User: The target is the Phage-Barnase-EndoU-ColicinE5/D-RelE like nuclease 2 domain-containing protein from Candidatus Hakubella thermalkaliphila.

Target sequence: MRHKQSKLLSVPRKFLVKDPRGKEVILTEAGWVEHILADHGELASYLEYLEQTITDPDRIYKSQWDNASELYLRRSSIATGPFQGYHIVVVVRWCLESLRLIGVVTTGYVTSDDKIGGELRWQRSNQ

Starting nanobody, numbered sequentially: QVQLVESGGGLVQAGGSLRLSCAASRRIPDRYLIAWFRQAPGKEREFVAKIAWATGFATYGDSVKGRFTISRDNAEYLVYLQMDSLKPEDTAVYYCAAYDVVIARYYPERYQYWGQGTQVTVSS

The predicted pose of the binder on its target:
Amino acid sequence: MRHKQSKLLSVPRKFLVKDPRGKEVILTEAGWVEHILADHGELASYLEYLEQTITDPDRIYKSQWDNASELYLRRSSIATGPFQGYHIVVVVRWCLESLRLIGVVTTGYVTSDDKIGGELRWQRSNQ
Amino acid sequence: QVQLVESGGGLVQAGGSLRLSCAASRRIPDRYLIAWFRQAPGKEREFVAKIAWATGFATYGDSVKGRFTISRDNAEYLVYLQMDSLKPEDTAVYYCAAYDVVIARYYPERYQYWGQGTQVTVSS
């Protein structure tokens, strides 16, 4: 058996989870520190919300800016604090490494806007 | 792409106040960060302040914390830098910059869009 180690799976990470479609998504420690915290320091205590946006989104959209990326939307998911009622968006870029499809979190942000554009790729079932 | 234009620079006495404005050429998407940087002659560019467009959450450089305030006007696509208690060491060209986190990997610099700068001179 030949084990070809993915570069992504060998680095420290905050999470590796599955989305509702069964696709794997990783947030690396570097992605957390160098992109999310560096850009949006206000999200430092919101890591669990970012993870929930991947595992339990309301919608997933194709990126209008990058064919390899999708945007995960979780509506009104922040329960307390200065961003209560805001929606969370997590941006994931899809990579193929050693025949394994892995989504890498590239950034995240909060928004009051429901319309983030792009082709709808997945939607939570009502009821 | 967004275009940014700074205004409000000028000459001011030490201890005085000045308000800079940054106008965007179009609606600023919620995912954007808007920041002020400054550069004095012979020095490297210094982070001053940034604001998350969606929430108005502000972050400041240590040298200006407590004296400068960044804010935004959503409806007018404006970002302000209110500068109080000005010191001669605040003398610099001030630049407005925008960071679109979704396309950042296509640029060598984190902030993709920059204004032309506005001069602030604080006299003793």
């Amino acid at each position: 058996m030949r084990h070809k180690q993915s570069k992504l799976l060998s680095v420290p990470r905050k999470f590796l989870v599955k989305d509702p479609r069964g696709k794997e998504v990783i947030l690396t420690e570097a992605g957390w520190v160098e992109h999310i915290l560096a850009d949006h320091g206000e999200l430092a205590s919101y890591l669990e919300y970012l993870e929930q946006t991947i595992t339990d989104p309301d919608r997933i959209y194709k990126s209008q800016w990058d064919n390899a990326s999708e945007l995960y939307l979780r509506r009104s998911s922040i329960a307390t604090g200065p961003f209560q009622g805001y929606h969370i968006v997590v941006v994931v870029r899809w990579c193929l490494e050693s025949l394994r499809l892995i989504g890498v979190v590239t950034t995240g942000y909060v928004t009051s806007d429901d319309k983030i554009g792009g082709e709808l790729r997945w939607q939570r079932s009502n009821q | 792409q967004v275009q940014l234009v700074e205004s409000g620079g000028g000459l001011v006495q030490a201890g005085g106040s000045l308000r800079l404005s940054c106008a965007a050429s179009r609606r600023i998407p919620d995912r954007y960060l808007i920041a002020w940087f400054r550069q004095a002659p012979g020095k490297e560019r210094e982070f001053v302040a940034k604001i998350a467009w969606a929430t108005g959450f502000a972050t400041y450089g240590d040298s200006v914390k407590g004296r400068f305030t960044i804010s935004r006007d959503n409806a007018e696509y404006l970002v302000y830098l209110q500068m109080d208690s000005l010191k001669p060491e605040d003398t610099a060209v001030y630049y407005c910059a925008a960071y679109d986190v979704v396309i950042a990997r296509y640029y060598p610099e984190r902030y993709q869009y920059w204004g032309q700068g506005t001069q602030v001179t604080v006299s003793s």

Reply: All structures and binding outcomes here are predictions from modeled interfaces, not measurements.

User: What does Asp30Leu + Arg105Asn do to the nanobody?

Reply: Predicted affinity decreases sharply, and no reliable pose emerges. In the parent, the best design so far, CDR1's Asp30 hydrogen-bonds to target Thr111, while CDR3's Arg105 forms a salt bridge with target Asp66. Leucine cannot make that hydrogen bond and asparagine has no charge, so either loss could matter.

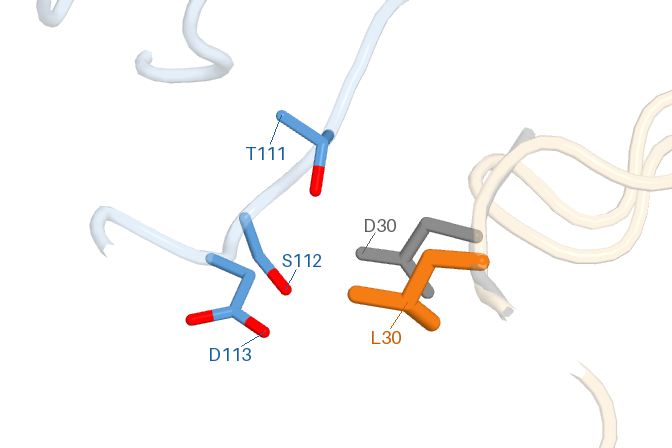
Asp30Leu overlaid on the parent's pose near target Thr111, Ser112 and Asp113, with the old side chain gray, the new orange and the target blue. Dashes in these pictures mark polar contacts in a single prediction; the description keeps to bonds found in a majority of the models.

User: What about Leu33Ile?

Reply: It is predicted to diminish binding. Leu33 in CDR1 packs against target Asp39 and His40, whereas isoleucine only grazes target Glu42 in a changed pose. Branching nearer the backbone may spoil the fit.

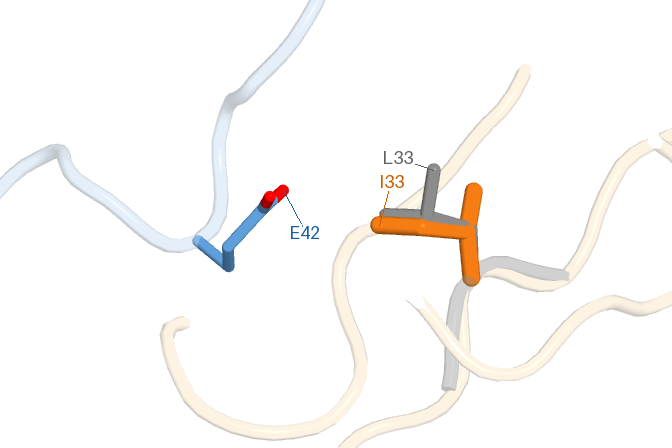
Leu33Ile near target Glu42, with the parent overlaid on the new pose.

User: And Phe57Val + Ile103Ala + Arg110Tyr?

Reply: This is predicted to destabilize the complex severely, leaving its arrangement uncertain. The substitutions shrink CDR2's Phe57, which rests against target Glu42, trim CDR3's Ile103 beside target Trp65, and remove CDR3's Arg110 salt bridge to target Asp39. Their effects cannot be separated.

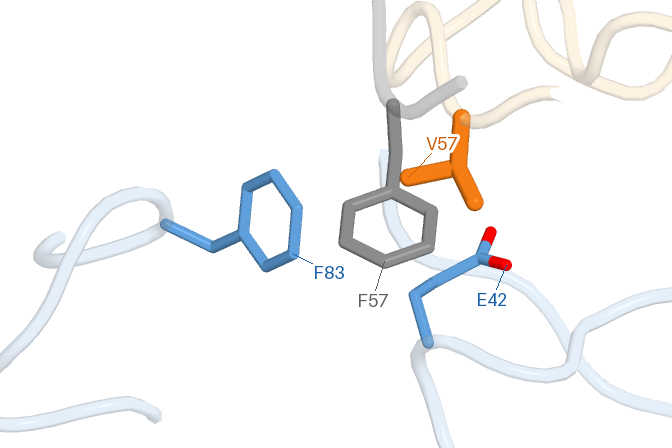
Phe57Val with target Glu42 and Phe83.

User: How does Arg27Lys + Val101Thr + Arg110Asp fare?

Reply: Predicted affinity is about unchanged, so the starting design remains the parent. Binder positions 27 and 110 lose their salt bridges to target Asp113 and Asp39, and CDR3's residue 101 trades packing on target Thr107 for Asp39. New contacts, including a hydrogen bond from binder Thr55 to target Glu42, may compensate.

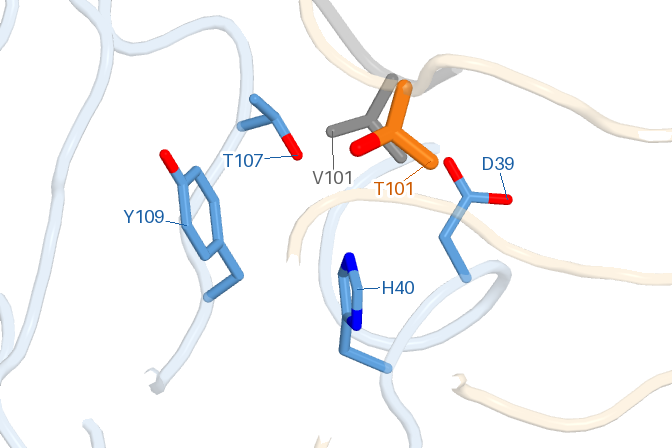
Val101Thr among target Asp39, His40, Thr107 and Tyr109.

User: What happens with Ala54Lys + Phe57Tyr + Val102Ile?

Reply: The combination is predicted to boost binding and becomes the parent. In CDR2, Ala54 offers only a backbone hydrogen bond to target Tyr86. Lysine lays its long chain along target Tyr86, Val110, Thr111 and Ser112, hydrogen-bonding to the serine. Tyr57 covers target Gly41 as well as Glu42, and CDR3's Ile102 keeps valine's contact with target Trp65. The broader CDR2 surface plausibly helps, though no substitution is isolated.

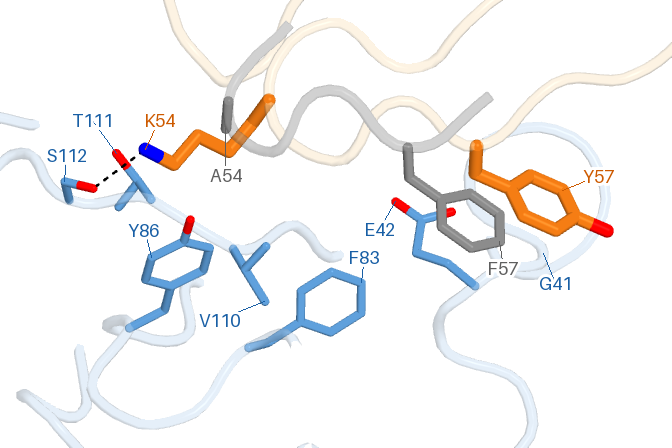
Ala54Lys + Phe57Tyr with target Gly41, Glu42, Tyr86 and Ser112.

User: What about Lys54Met + Tyr57Arg?

Reply: Predicted affinity decreases steeply, with no dependable placement of the binder. Methionine keeps the length but lacks the amine to bond with target Ser112, and arginine replaces the ring against target Gly41 and Glu42 with a flexible chain. Either could be responsible.

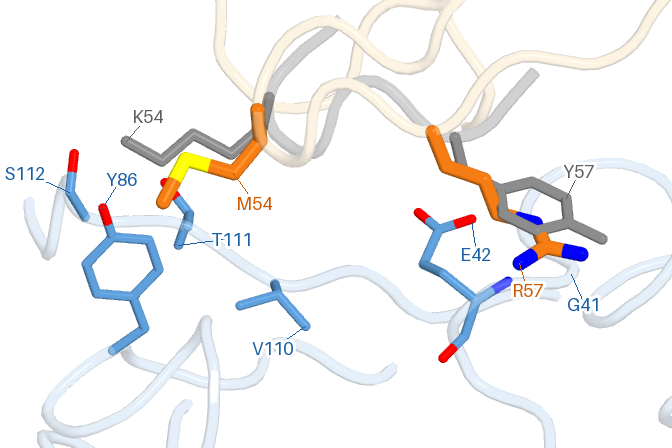
Lys54Met + Tyr57Arg near target Gly41, Glu42, Tyr86 and Ser112.

User: And Ile103Leu?

Reply: It is predicted to destabilize the complex greatly, and the pose becomes uncertain. Binder Ile103 packs against target Trp65. Leucine is similarly sized and hydrophobic, so the shape of the side chain, or its effect on the loop, probably matters.

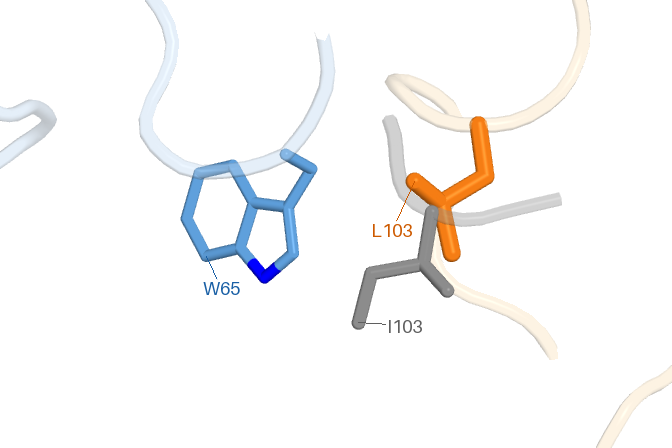
Ile103Leu overlaid on the parent's pose beside target Trp65.

User: What does Arg31Lys + Arg110Tyr do?

Reply: The pair is predicted to diminish binding drastically, with no credible pose. CDR1's Arg31 lies against target Trp65 and Tyr109, rings that suit its flat guanidinium group, which lysine lacks. Tyrosine at binder position 110 also forfeits the salt bridge to target Asp39, so the cause is ambiguous.

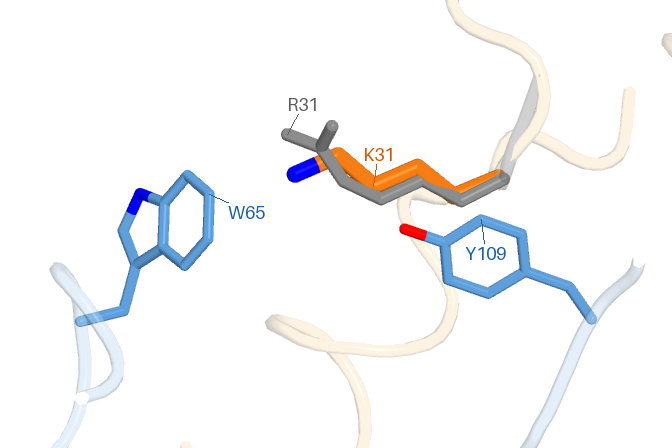
Arg31Lys with target Trp65 and Tyr109.

User: How about Lys54Arg?

Reply: Predicted affinity decreases. Arginine packs against and hydrogen-bonds to target Tyr86, but gives up lysine's contacts with target Val110, Thr111 and Ser112. Positive charge alone seems insufficient, and the slimmer lysine apparently fits this stretch better.

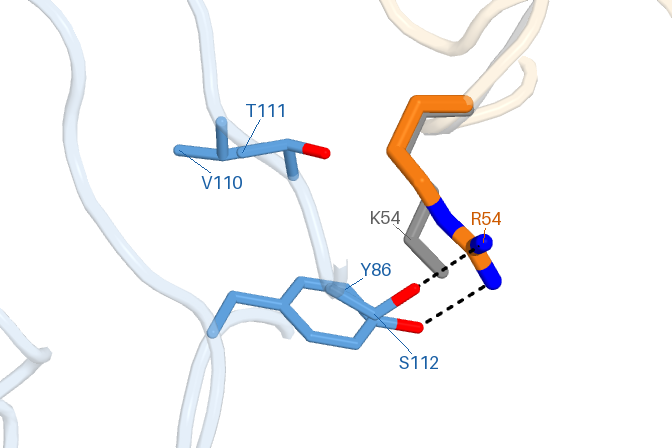
Lys54Arg with target Tyr86, Val110, Thr111 and Ser112.

User: And Tyr57Asn + Tyr106Asn?

Reply: A large decrease in affinity is predicted, and the model cannot settle on a pose. Binder Tyr57 covers target Gly41 and Glu42, while CDR3's Tyr106 packs against and hydrogen-bonds to target Trp65 and Asp66. Asparagine is polar but much smaller, so lost ring packing at either site is a plausible cause.

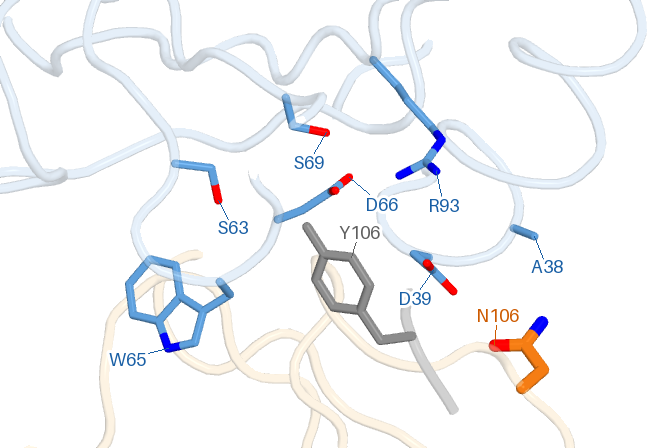
Tyr106Asn overlaid on the parent's pose near target Trp65, Asp66 and Arg93.

User: What does Val101Thr do alone?

Reply: It is predicted to stabilize the complex and is carried forward. Valine packs against target Thr107, while threonine lightly brushes target Asp39, His40, Thr107 and Tyr109. A hydroxyl on a similarly shaped side chain may suit these polar surroundings, though such faint contacts do not fully explain the gain.

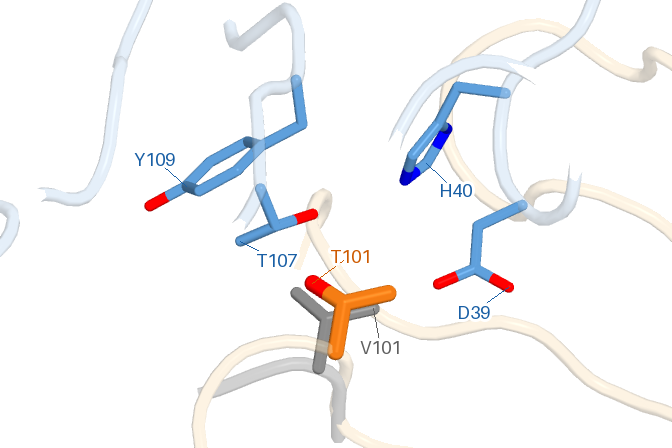
Val101Thr with target Asp39, His40, Thr107 and Tyr109.

User: What about Thr55His?

Reply: Predicted affinity decreases dramatically, and no trustworthy pose remains. CDR2's Thr55 hydrogen-bonds to target Glu42 and nestles against it and Phe83. A histidine ring is probably too bulky to do both.

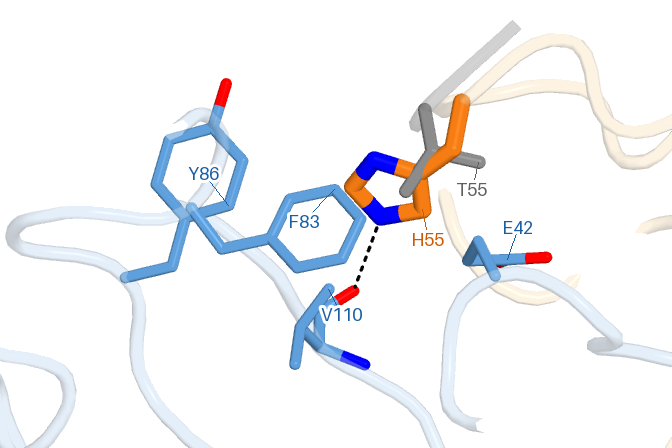
Thr55His near target Glu42, Phe83 and Tyr86.

User: And Leu33Phe + Arg110Thr?

Reply: These are predicted to diminish binding greatly. Phenylalanine adds target His40 to leucine's contact with Asp39, but Thr110 makes no lasting contact in place of the Asp39 salt bridge. Binder Lys50 also loses its hydrogen bond to the backbone of target Ala38. The bridge alone may not explain this, since the trial with Arg110Asp loses it without a predicted net cost.

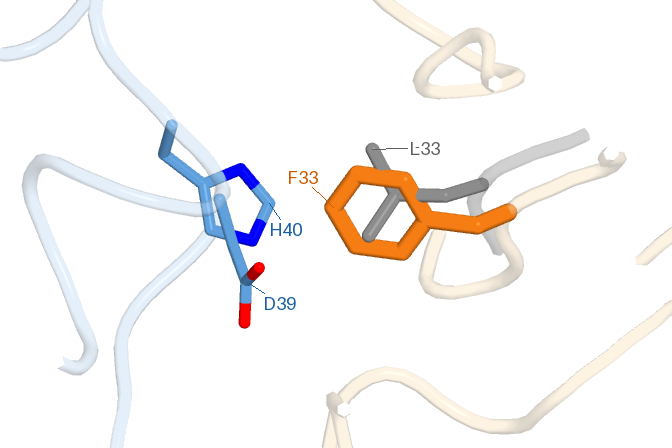
Leu33Phe with target Asp39 and His40.

User: How does Asp30Lys + Ile103Trp fare?

Reply: The complex is predicted to be strongly destabilized, with its geometry unresolved. Binder Asp30 accepts hydrogen bonds from target Thr111 and the Ser112 backbone. Lysine might complement nearby target Asp113, but cannot accept those bonds. Tryptophan also adds considerable bulk where Ile103 meets target Trp65, and either change could dominate.

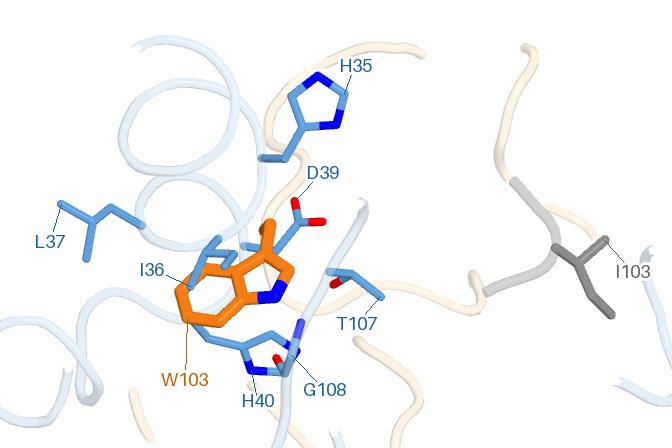
Ile103Trp overlaid on the parent's pose near target His35, Asp39, His40 and Thr107.

User: What about Ile102Phe?

Reply: Predicted affinity decreases. Isoleucine packs against target Trp65 and Val91, and phenylalanine keeps both while reaching target Ser63 and Leu71. The contacts do not explain the decline, although the larger ring may fit awkwardly.

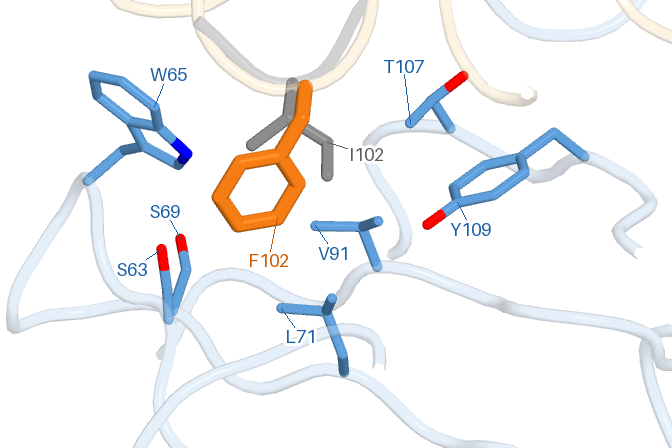
Ile102Phe among target Ser63, Trp65, Leu71 and Val91.

User: And Tyr106Phe + Tyr107Val?

Reply: Predicted affinity increases, and both substitutions are kept. In this parent, binder Tyr106 packs against target Asp66 and hydrogen-bonds to Ser69. Phenylalanine gives up that bond but lies against target Asp66 and Arg93. CDR3's position 107 has no persistent target contact before or after. Binder Thr101 gains hydrogen bonds to target Asp39 and Thr107, suggesting that the loop settles differently, though neither substitution can be credited alone.

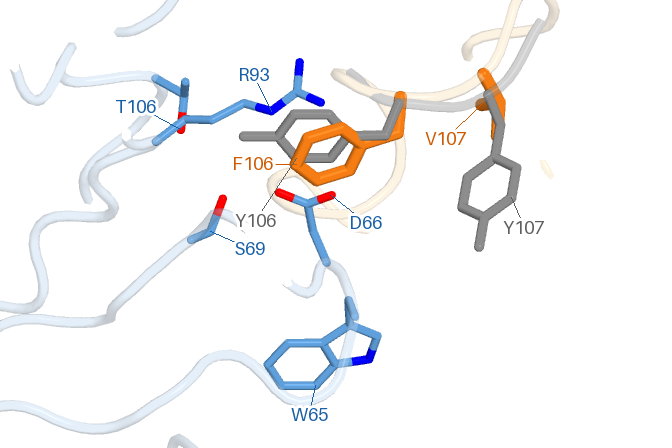
Tyr106Phe + Tyr107Val near target Trp65, Asp66, Ser69 and Arg93.

User: Which design is best overall?

Reply: The one carrying Ala54Lys + Phe57Tyr + Val101Thr + Val102Ile + Tyr106Phe + Tyr107Val. It is predicted to bind far better than the start, with a confidently modeled interface.

Its sequence: QVQLVESGGGLVQAGGSLRLSCAASRRIPDRYLIAWFRQAPGKEREFVAKIAWKTGYATYGDSVKGRFTISRDNAEYLVYLQMDSLKPEDTAVYYCAAYDTIIARFVPERYQYWGQGTQVTVSS

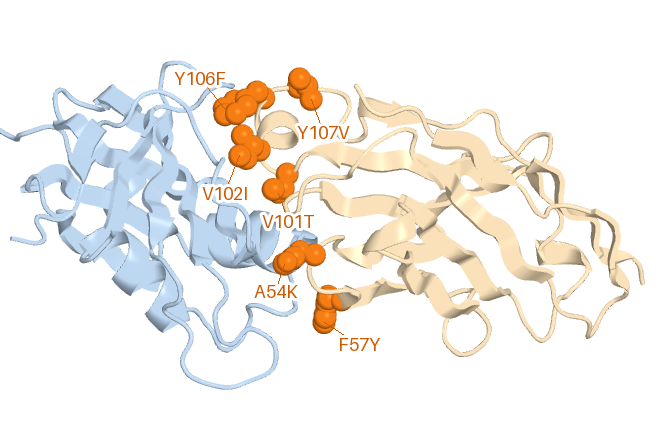
The final complex, with the target pale blue, the binder pale orange and the side chains changed from the start as orange spheres.

User: What does this target want from a binder?

Reply: The predictions favor polar partners around target Asp39, supplied by binder Tyr99, Thr101 and Arg110, with Leu33 packed alongside. Around target Trp65, they favor branched aliphatic side chains, isoleucine at binder positions 102 and 103, together with Arg31. A ring at binder position 106 suits target Asp66 and Arg93, and its hydroxyl appears dispensable.

In CDR2, they favor lysine at 54 reaching target Ser112, a small hydroxyl side chain at 55 for target Glu42, and an aromatic at 57 over target Gly41 and Glu42. In CDR1, Asp30 supplies acceptors for target Thr111 and Ser112. The preferences at binder positions 30, 31, 57, 106 and 110 are less certain because they rest on combined substitutions.

The predictions disfavor bulky rings at binder positions 55 and 102, and even the conservative swaps Leu33Ile, Lys54Arg and Ile103Leu. Side-chain shape appears to matter here as much as charge or hydrophobicity.